A binder at this site has to cover a greasy stretch of helix, rich in leucine, methionine and phenylalanine, while finding polar partners for the aspartates at one end and a lysine near the other. The target is a Pcc1-like subunit of the KEOPS complex from Methanobacteriales, and the binder is a nanobody.

Target sequence: MKIKATITFCYQNDKQAEVAFKSLLPDNMGYLESRQSHNSLICNLKGKSLKTILSTADDLIFSEMLVEKVLEIQ

Starting nanobody: QVQLVESGGGMVQPGGSLRLSCAASGFLLEDYVTSWVRRAPGKGPEWVSTISRGGRIINYADSVKGRFTISRDNAKNTLYLQMNSLKPEDTALYYCAALDPETLGLHWGQGTQVTVSS

The two are predicted to dock like this:
């Protein structure tokens, strides 16, 4: 089984997306690729099980929430 | 009651190293996304590093990448920041922060002072 998922964070401007990209881009995983496109941070997740996708998404979403609060991105 | 207590700060010469600790009580750090944030004199808060609640996503600010290493010891319920090749511009009060997964509010420690000067 191969599973793909995409989570897109849409920010108010390109600068917020750039900050988020630099703060959320993991250097240590093959299951997550991220890119910035204008005001969007596009995160592609892949895995062989639903558990892997769920745990990767959980890590990503909670990390984004923390970064938003620390950096006051809305 | 949730508490975060930072320690390990001090005075060090440029090029030196320090290891900061953030001991958590009242919750398990492995359930929280956690971060180091610093505030230099007269400056606003600067994000330094984050480790995800699963420990699989780790990020650093460009200004510290390659010099600082975040880590977490779940058995000791402690977050660490290993700081190498310290520069005067790293002088700041260093805080750990944890995002509460139920309330979505931040918990902060009191901070530990790092001073890098000749």
């Amino acid at each position: 089984m191969k599973i793909k998922a995409t989570i897109t964070f849409c920010y108010q401007n390109d600068k917020q997306a750039e900050v988020a990209f630099k703060s959320l881009l993991p250097d240590n995983m093959g299951y997550l690729e991220s890119r910035q496109s204008h005001n969007s941070l596009i995160c592609n997740l892949k895995g062989k099980s639903l558990k892997t996708i769920l745990s990767t998404a959980d890590d990503l979403i909670f990390s984004e929430m923390l970064v938003e609060k620390v950096l006051e991105i809305q | 009651q949730v508490q975060l207590v930072e320690s390990g700060g001090g005075m060090v010469q440029p090029g030196g190293s320090l290891r900061l600790s953030c001991a958590a009580s009242g919750f398990l750090l492995e359930d929280y996304v956690t971060s180091w944030v610093r505030r230099a004199p007269g400056k606003g808060p600067e994000w330094v590093s984050t480790i995800s609640r699963g420990g699989r996503i780790i990020n650093y600010a460009d200004s510290v990448k390659g010099r600082f290493t975040i880590s977490r010891d779940n058995a000791k319920n402690t977050l660490y920041l290993q700081m190498n090749s310290l520069k005067p511009e790293d002088t700041a009060l260093y805080y750990c922060a944890a995002l509460d997964p139920e309330t979505l509010g931040l918990h902060w420690g009191q901070g530990t002072q790092v001073t890098v000067s000749s």

Every verdict on binding here comes from scoring a predicted interface, so structures and outcomes alike are computed, not measured. Residues are numbered sequentially along each chain, without an antibody numbering scheme.

At the start, the nanobody's second binding loop, CDR2, meets target Asp58, Asp59 and the loop around Pro26. CDR1, CDR3 and part of the framework cover the target helix from Phe62 to Leu71. All changes are made in the nanobody, and the starting design is the first running best.

## Variant 1: positions 52 and 59

Changing serine 52 to histidine and asparagine 59 to tryptophan is predicted to diminish binding greatly. In the running best, Ser52 hydrogen-bonds to target Asp59, and the nanobody's Asn59 to the backbone of target Ser23 and Leu25. The variant cannot be placed reliably. Bulky rings may crowd these polar contacts, but neither change is tested alone.

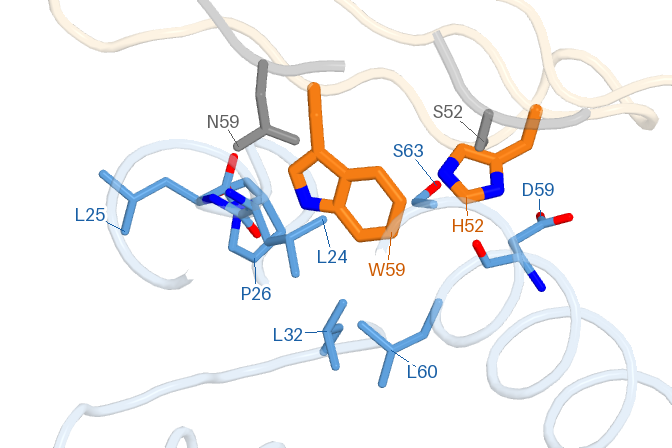
Serine 52 to histidine and asparagine 59 to tryptophan near target Leu25 and Asp59, with old side chains gray, new ones orange and target residues blue. Throughout, dashed lines are the polar contacts of just the one model drawn; the text counts only contacts that most of the models share.

## Variant 2: positions 35 and 57

With serine 35 to aspartate and isoleucine 57 to valine, the design ranks far worse. Ser35 in CDR1 originally rests against target Leu66, and Ile57 in CDR2 sits among target Pro26, Met29, Leu32, Asp59 and Leu60. No trustworthy arrangement emerges for the variant. A charge beside leucine or an underfilled pocket could each be responsible.

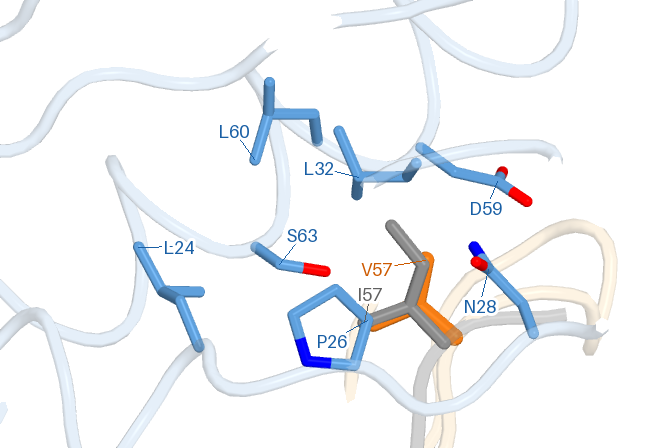
Isoleucine 57 to valine, with target Pro26, Leu32 and Leu60.

## Variant 3: position 57

Isoleucine 57 to leucine is predicted to boost binding, and the variant becomes the running best. Leucine touches the same, mostly nonpolar, target residues. It keeps isoleucine's volume but branches farther from the backbone, so the gain may come from a better-fitting shape.

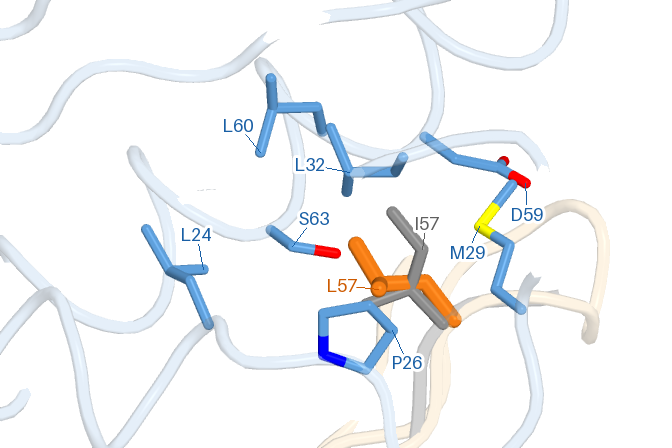
Isoleucine 57 to leucine among target Pro26, Met29, Leu32 and Leu60.

## Variant 4: position 99

Leucine 99 to tryptophan scores far below the running best. Leu99, in CDR3, lies against target Met65, Leu66 and Lys69, whereas the variant has no dependable placement. The rigid double ring is plausibly too large for this patch of helix.

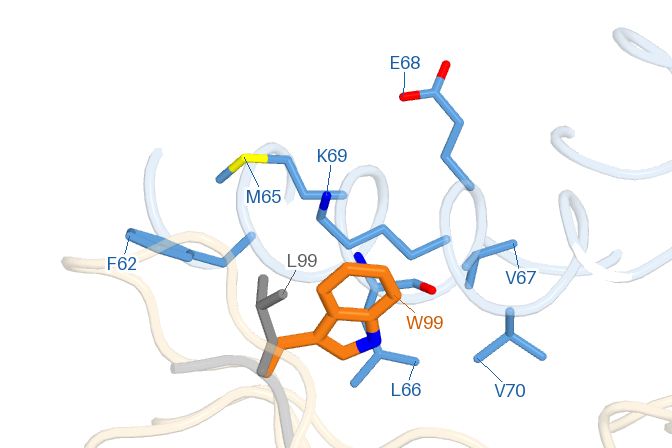
Leucine 99 to tryptophan, laid onto the earlier design's pose beside target Met65, Leu66 and Lys69.

## Variant 5: positions 57 and 104

After leucine 57 to valine and leucine 104 to isoleucine, predicted affinity decreases sharply. Leu57 had filled the pocket by target Pro26, while Leu104 had touched target Met65 and bonded through its backbone to target Lys69. The new contacts are too uncertain to read. Valine at 57 appears in another poor variant, which is suggestive, but again it has company.

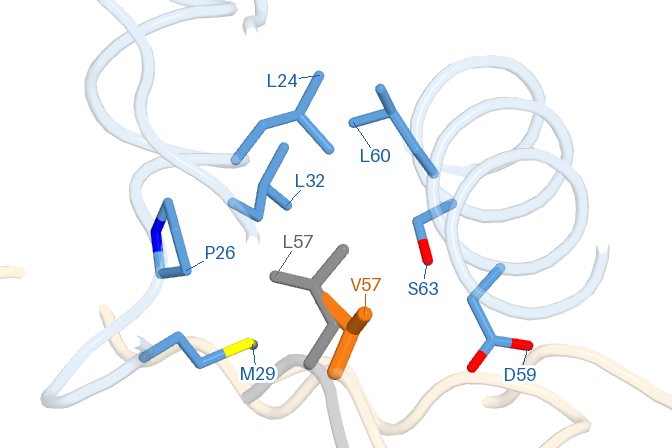
Leucine 57 to valine, surrounded by target Pro26, Met29 and Leu32.

## Variant 6: positions 29 and 105

Combining leucine 29 to isoleucine with glycine 105 to valine gives a design that is superior by the score, and both changes carry forward. Neither position holds a steady contact with the target, before or after. Elsewhere, nanobody Arg56 now reaches target Tyr31, Leu106 reaches target Leu66, and Trp108 reaches target Val70. This suggests an indirect effect on loop shape from either change or both.

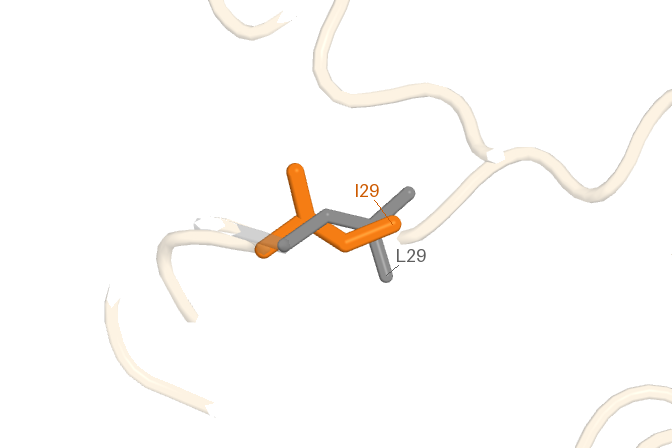
Leucine 29 to isoleucine, with no target residue near enough to draw.

## Variant 7: position 99

Leucine 99 to valine ranks far worse than the running best. Valine still meets target Leu66 and Lys69 but loses Met65, and nanobody Leu106 parts from target Leu66. Being nonpolar is apparently not enough here without leucine's reach.

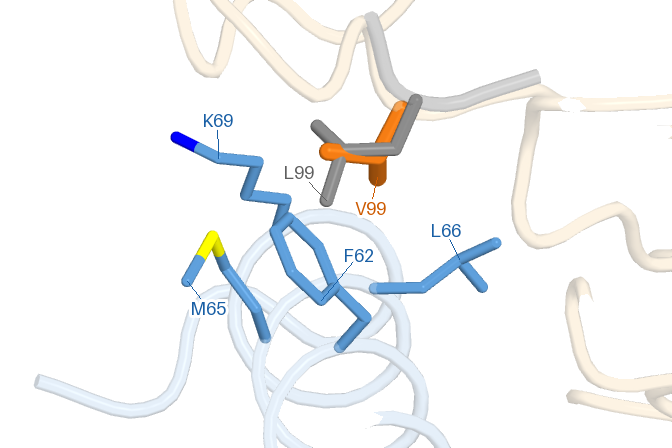
Leucine 99 to valine opposite target Met65, Leu66 and Lys69.

## Variant 8: positions 101 and 104

Proline 101 to glycine, together with leucine 104 to histidine, is inferior by the score. The proline ring rests on target Phe62, which glycine only grazes. His104 keeps both the contact with target Met65 and the backbone hydrogen bond to target Lys69. Lost ring packing and a floppier loop are plausible costs, though the more polar histidine may contribute.

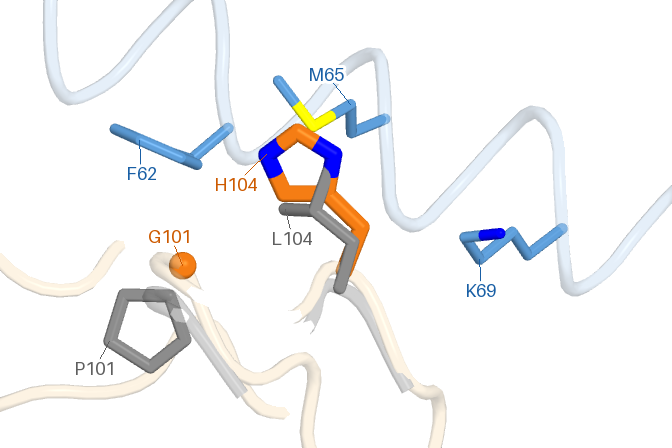
Proline 101 to glycine and leucine 104 to histidine, with target Phe62, Met65 and Lys69.

## Variant 9: position 97

Changing alanine 97 to tyrosine is predicted to diminish binding severely. Alanine just brushes target Leu66, while tyrosine leans on target Val70. Nanobody Trp108 loses that same valine, and Leu106 loses target Leu66. The large ring seems to displace useful packing, and new CDR2 contacts with target Leu24, Tyr31 and Thr56 do not compensate.

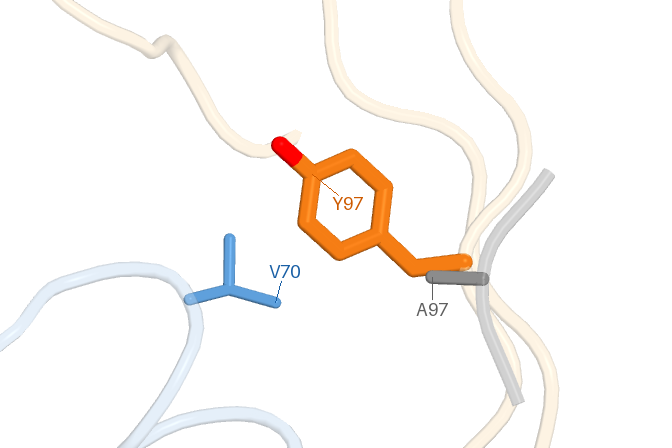
Alanine 97 to tyrosine beside target Val70.

## Variant 10: position 52

Serine 52 to valine scores below the running best. Valine touches target Asp59 but cannot hydrogen-bond to it, and the backbone bond from nanobody Gly54 to that aspartate also disappears. Contacts with target Ser55 and Ser63 are lost as others form with Leu24 and Phe62. A branched side chain may push this tight turn out of position.

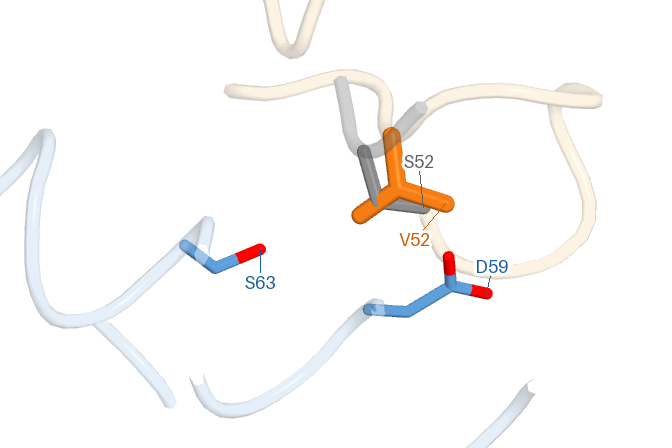
Serine 52 to valine, with target Asp59 and Ser63.

## Variant 11: position 52

Serine 52 to alanine leaves predicted affinity about the same, and the running best keeps serine. Alanine also gives up the side-chain hydrogen bond to target Asp59, but it stays in contact and the backbone bond from Gly54 survives. Set beside valine, this suggests that small size matters more here than the hydroxyl.

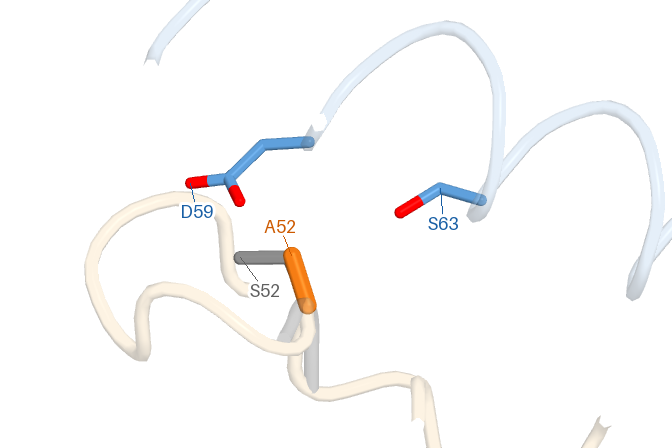
Serine 52 to alanine, facing target Asp59 and Ser63.

## Variant 12: positions 56 and 58

With arginine 56 to tyrosine and isoleucine 58 to leucine, predicted affinity decreases. Arginine had formed a salt bridge with target Asp59 and hydrogen bonds with target Ser55 and Thr56, whereas tyrosine only skims target Met29 and Asp59. Position 58 loses a faint contact with target Asp27. The missing polar bonds could explain the drop, but the changes cannot be separated.

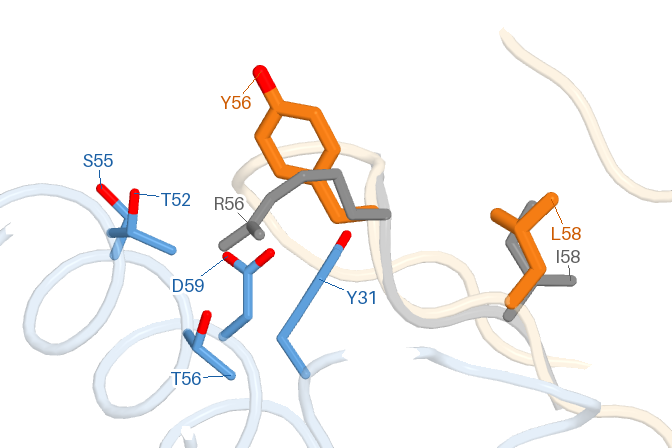
Arginine 56 to tyrosine and isoleucine 58 to leucine near target Ser55, Thr56 and Asp59.

## Variant 13: position 54

Glycine 54 to serine ranks better and joins the running best. The backbone hydrogen bond to target Asp59 remains, and the new hydroxyl bonds to it too. Nanobody Arg53 gains packing against target Asp58, while Arg56 loses some contact with target Ser55 and Leu57 leaves target Leu60. An extra donor for the carboxylate probably outweighs these losses.

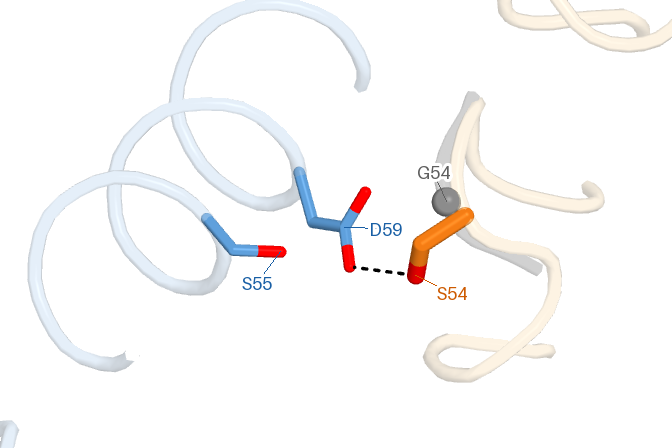
Glycine 54 to serine next to target Ser55 and Asp59.

## Variant 14: position 102

Glutamate 102 to aspartate is far inferior by the score. Glu102 in CDR3 has no lasting contact with the target, and the variant yields no reliable complex. The contacts do not explain this result.

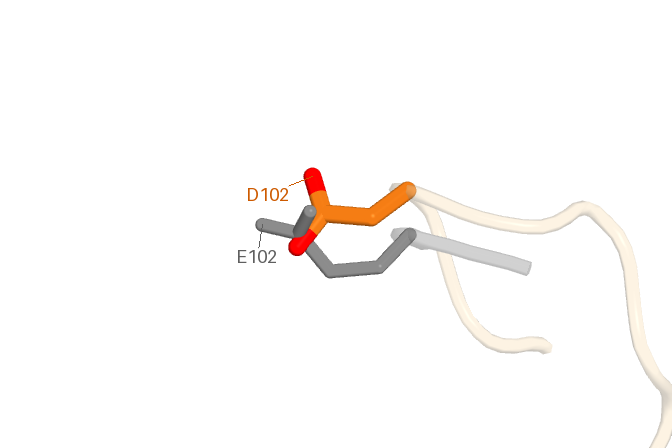
Glutamate 102 to aspartate, with no target residue within drawing range.

## Variant 15: position 99

Leucine 99 to tryptophan, now made on the updated running best, again ranks far worse. This time the model places the ring against leucine's partners, target Met65, Leu66 and Lys69. However, nanobody Leu104 loses target Met65 and its backbone bond to target Lys69, and Leu57 loses target Leu32. This supports the inference that tryptophan fits only at other residues' expense.

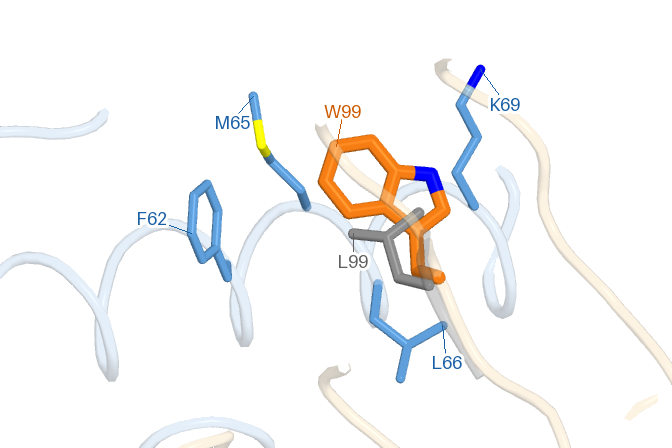
Leucine 99 to tryptophan, with target Phe62, Met65, Leu66 and Lys69.

## Variant 16: positions 52 and 102

Serine 52 to alanine plus glutamate 102 to aspartate scores about level with the running best, and neither is kept. Alanine again touches target Asp59 without a hydrogen bond, and Asp102 makes no steady target contact. Because the same aspartate fared so badly alone, that earlier result is doubtful evidence that glutamate is required.

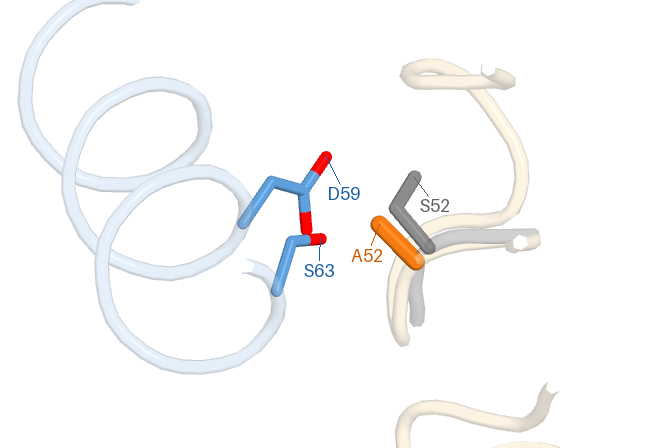
Serine 52 to alanine alongside target Asp59 and Ser63.

## Variant 17: position 56

Changing arginine 56 to isoleucine makes little difference to predicted binding, so arginine stays. The hydrogen bond to target Ser55 and the salt bridge to target Asp59 give way to glancing contacts with target Met29, Tyr31 and Asp59. Arginine's bonds therefore look dispensable here. Perhaps Ser54 now satisfies the aspartate, or perhaps variant 12 suffered from tyrosine itself or from Leu58.

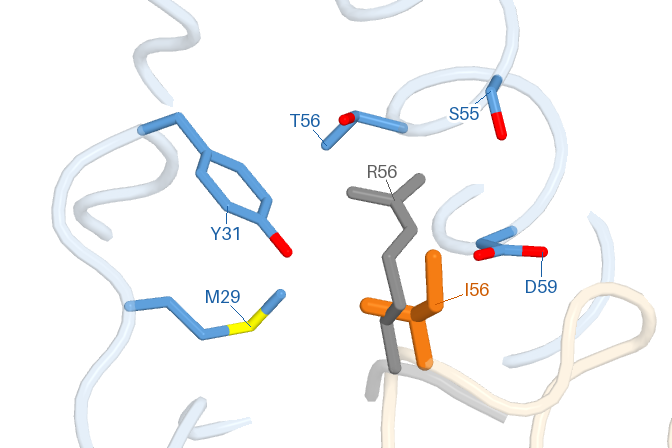
Arginine 56 to isoleucine near target Met29, Tyr31, Ser55 and Asp59.

## The resulting design

The overall best is variant 13, which carries leucine 29 to isoleucine, glycine 54 to serine, isoleucine 57 to leucine and glycine 105 to valine. It ranks far better than the start, and its interface is predicted with moderate confidence.

Final nanobody: QVQLVESGGGMVQPGGSLRLSCAASGFLIEDYVTSWVRRAPGKGPEWVSTISRSGRLINYADSVKGRFTISRDNAKNTLYLQMNSLKPEDTALYYCAALDPETLVLHWGQGTQVTVSS

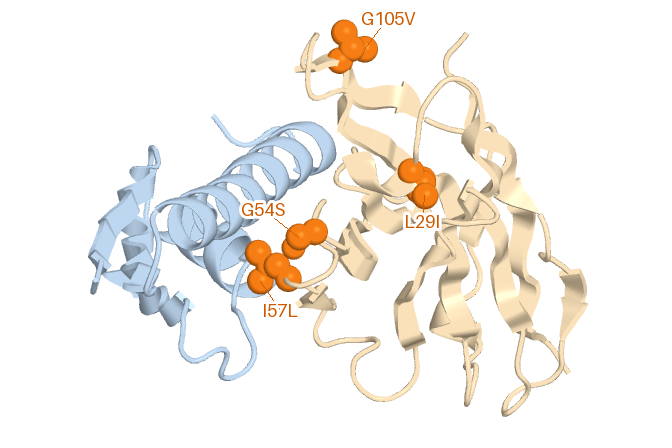
The whole final complex, with the target pale blue, the nanobody pale orange and side chains that differ from the start as orange spheres.

## What this target wants

Around target Asp59, the predictions favor a compact CDR2 turn, with serine or alanine at nanobody position 52 and serine as a hydrogen-bond donor at 54. Nanobody Arg53 pairs with target Asp58, and Asn59 bonds to the backbone of target Leu25, though neither is tested alone. Position 56 accepts arginine or isoleucine with Ser54 present. At 57, leucine is preferred for the pocket by target Pro26 and Leu32.

Along the helix from target Phe62 to Val70, the predictions favor closely fitted nonpolar side chains. Nanobody Leu99 is the clearest case, supported by Val33, Pro101, Leu104, Leu106 and framework residues including Trp108. The pair Ile29 and Val105 appears to help indirectly.

The changes to avoid on these predictions are tryptophan or valine at 99, tyrosine at 97 and valine at 52, with weaker evidence against valine at 57 and glycine at 101. No variant that introduces a large aromatic ring scores above its running best, and the computed gains come from modest adjustments of shape and a well-placed hydroxyl.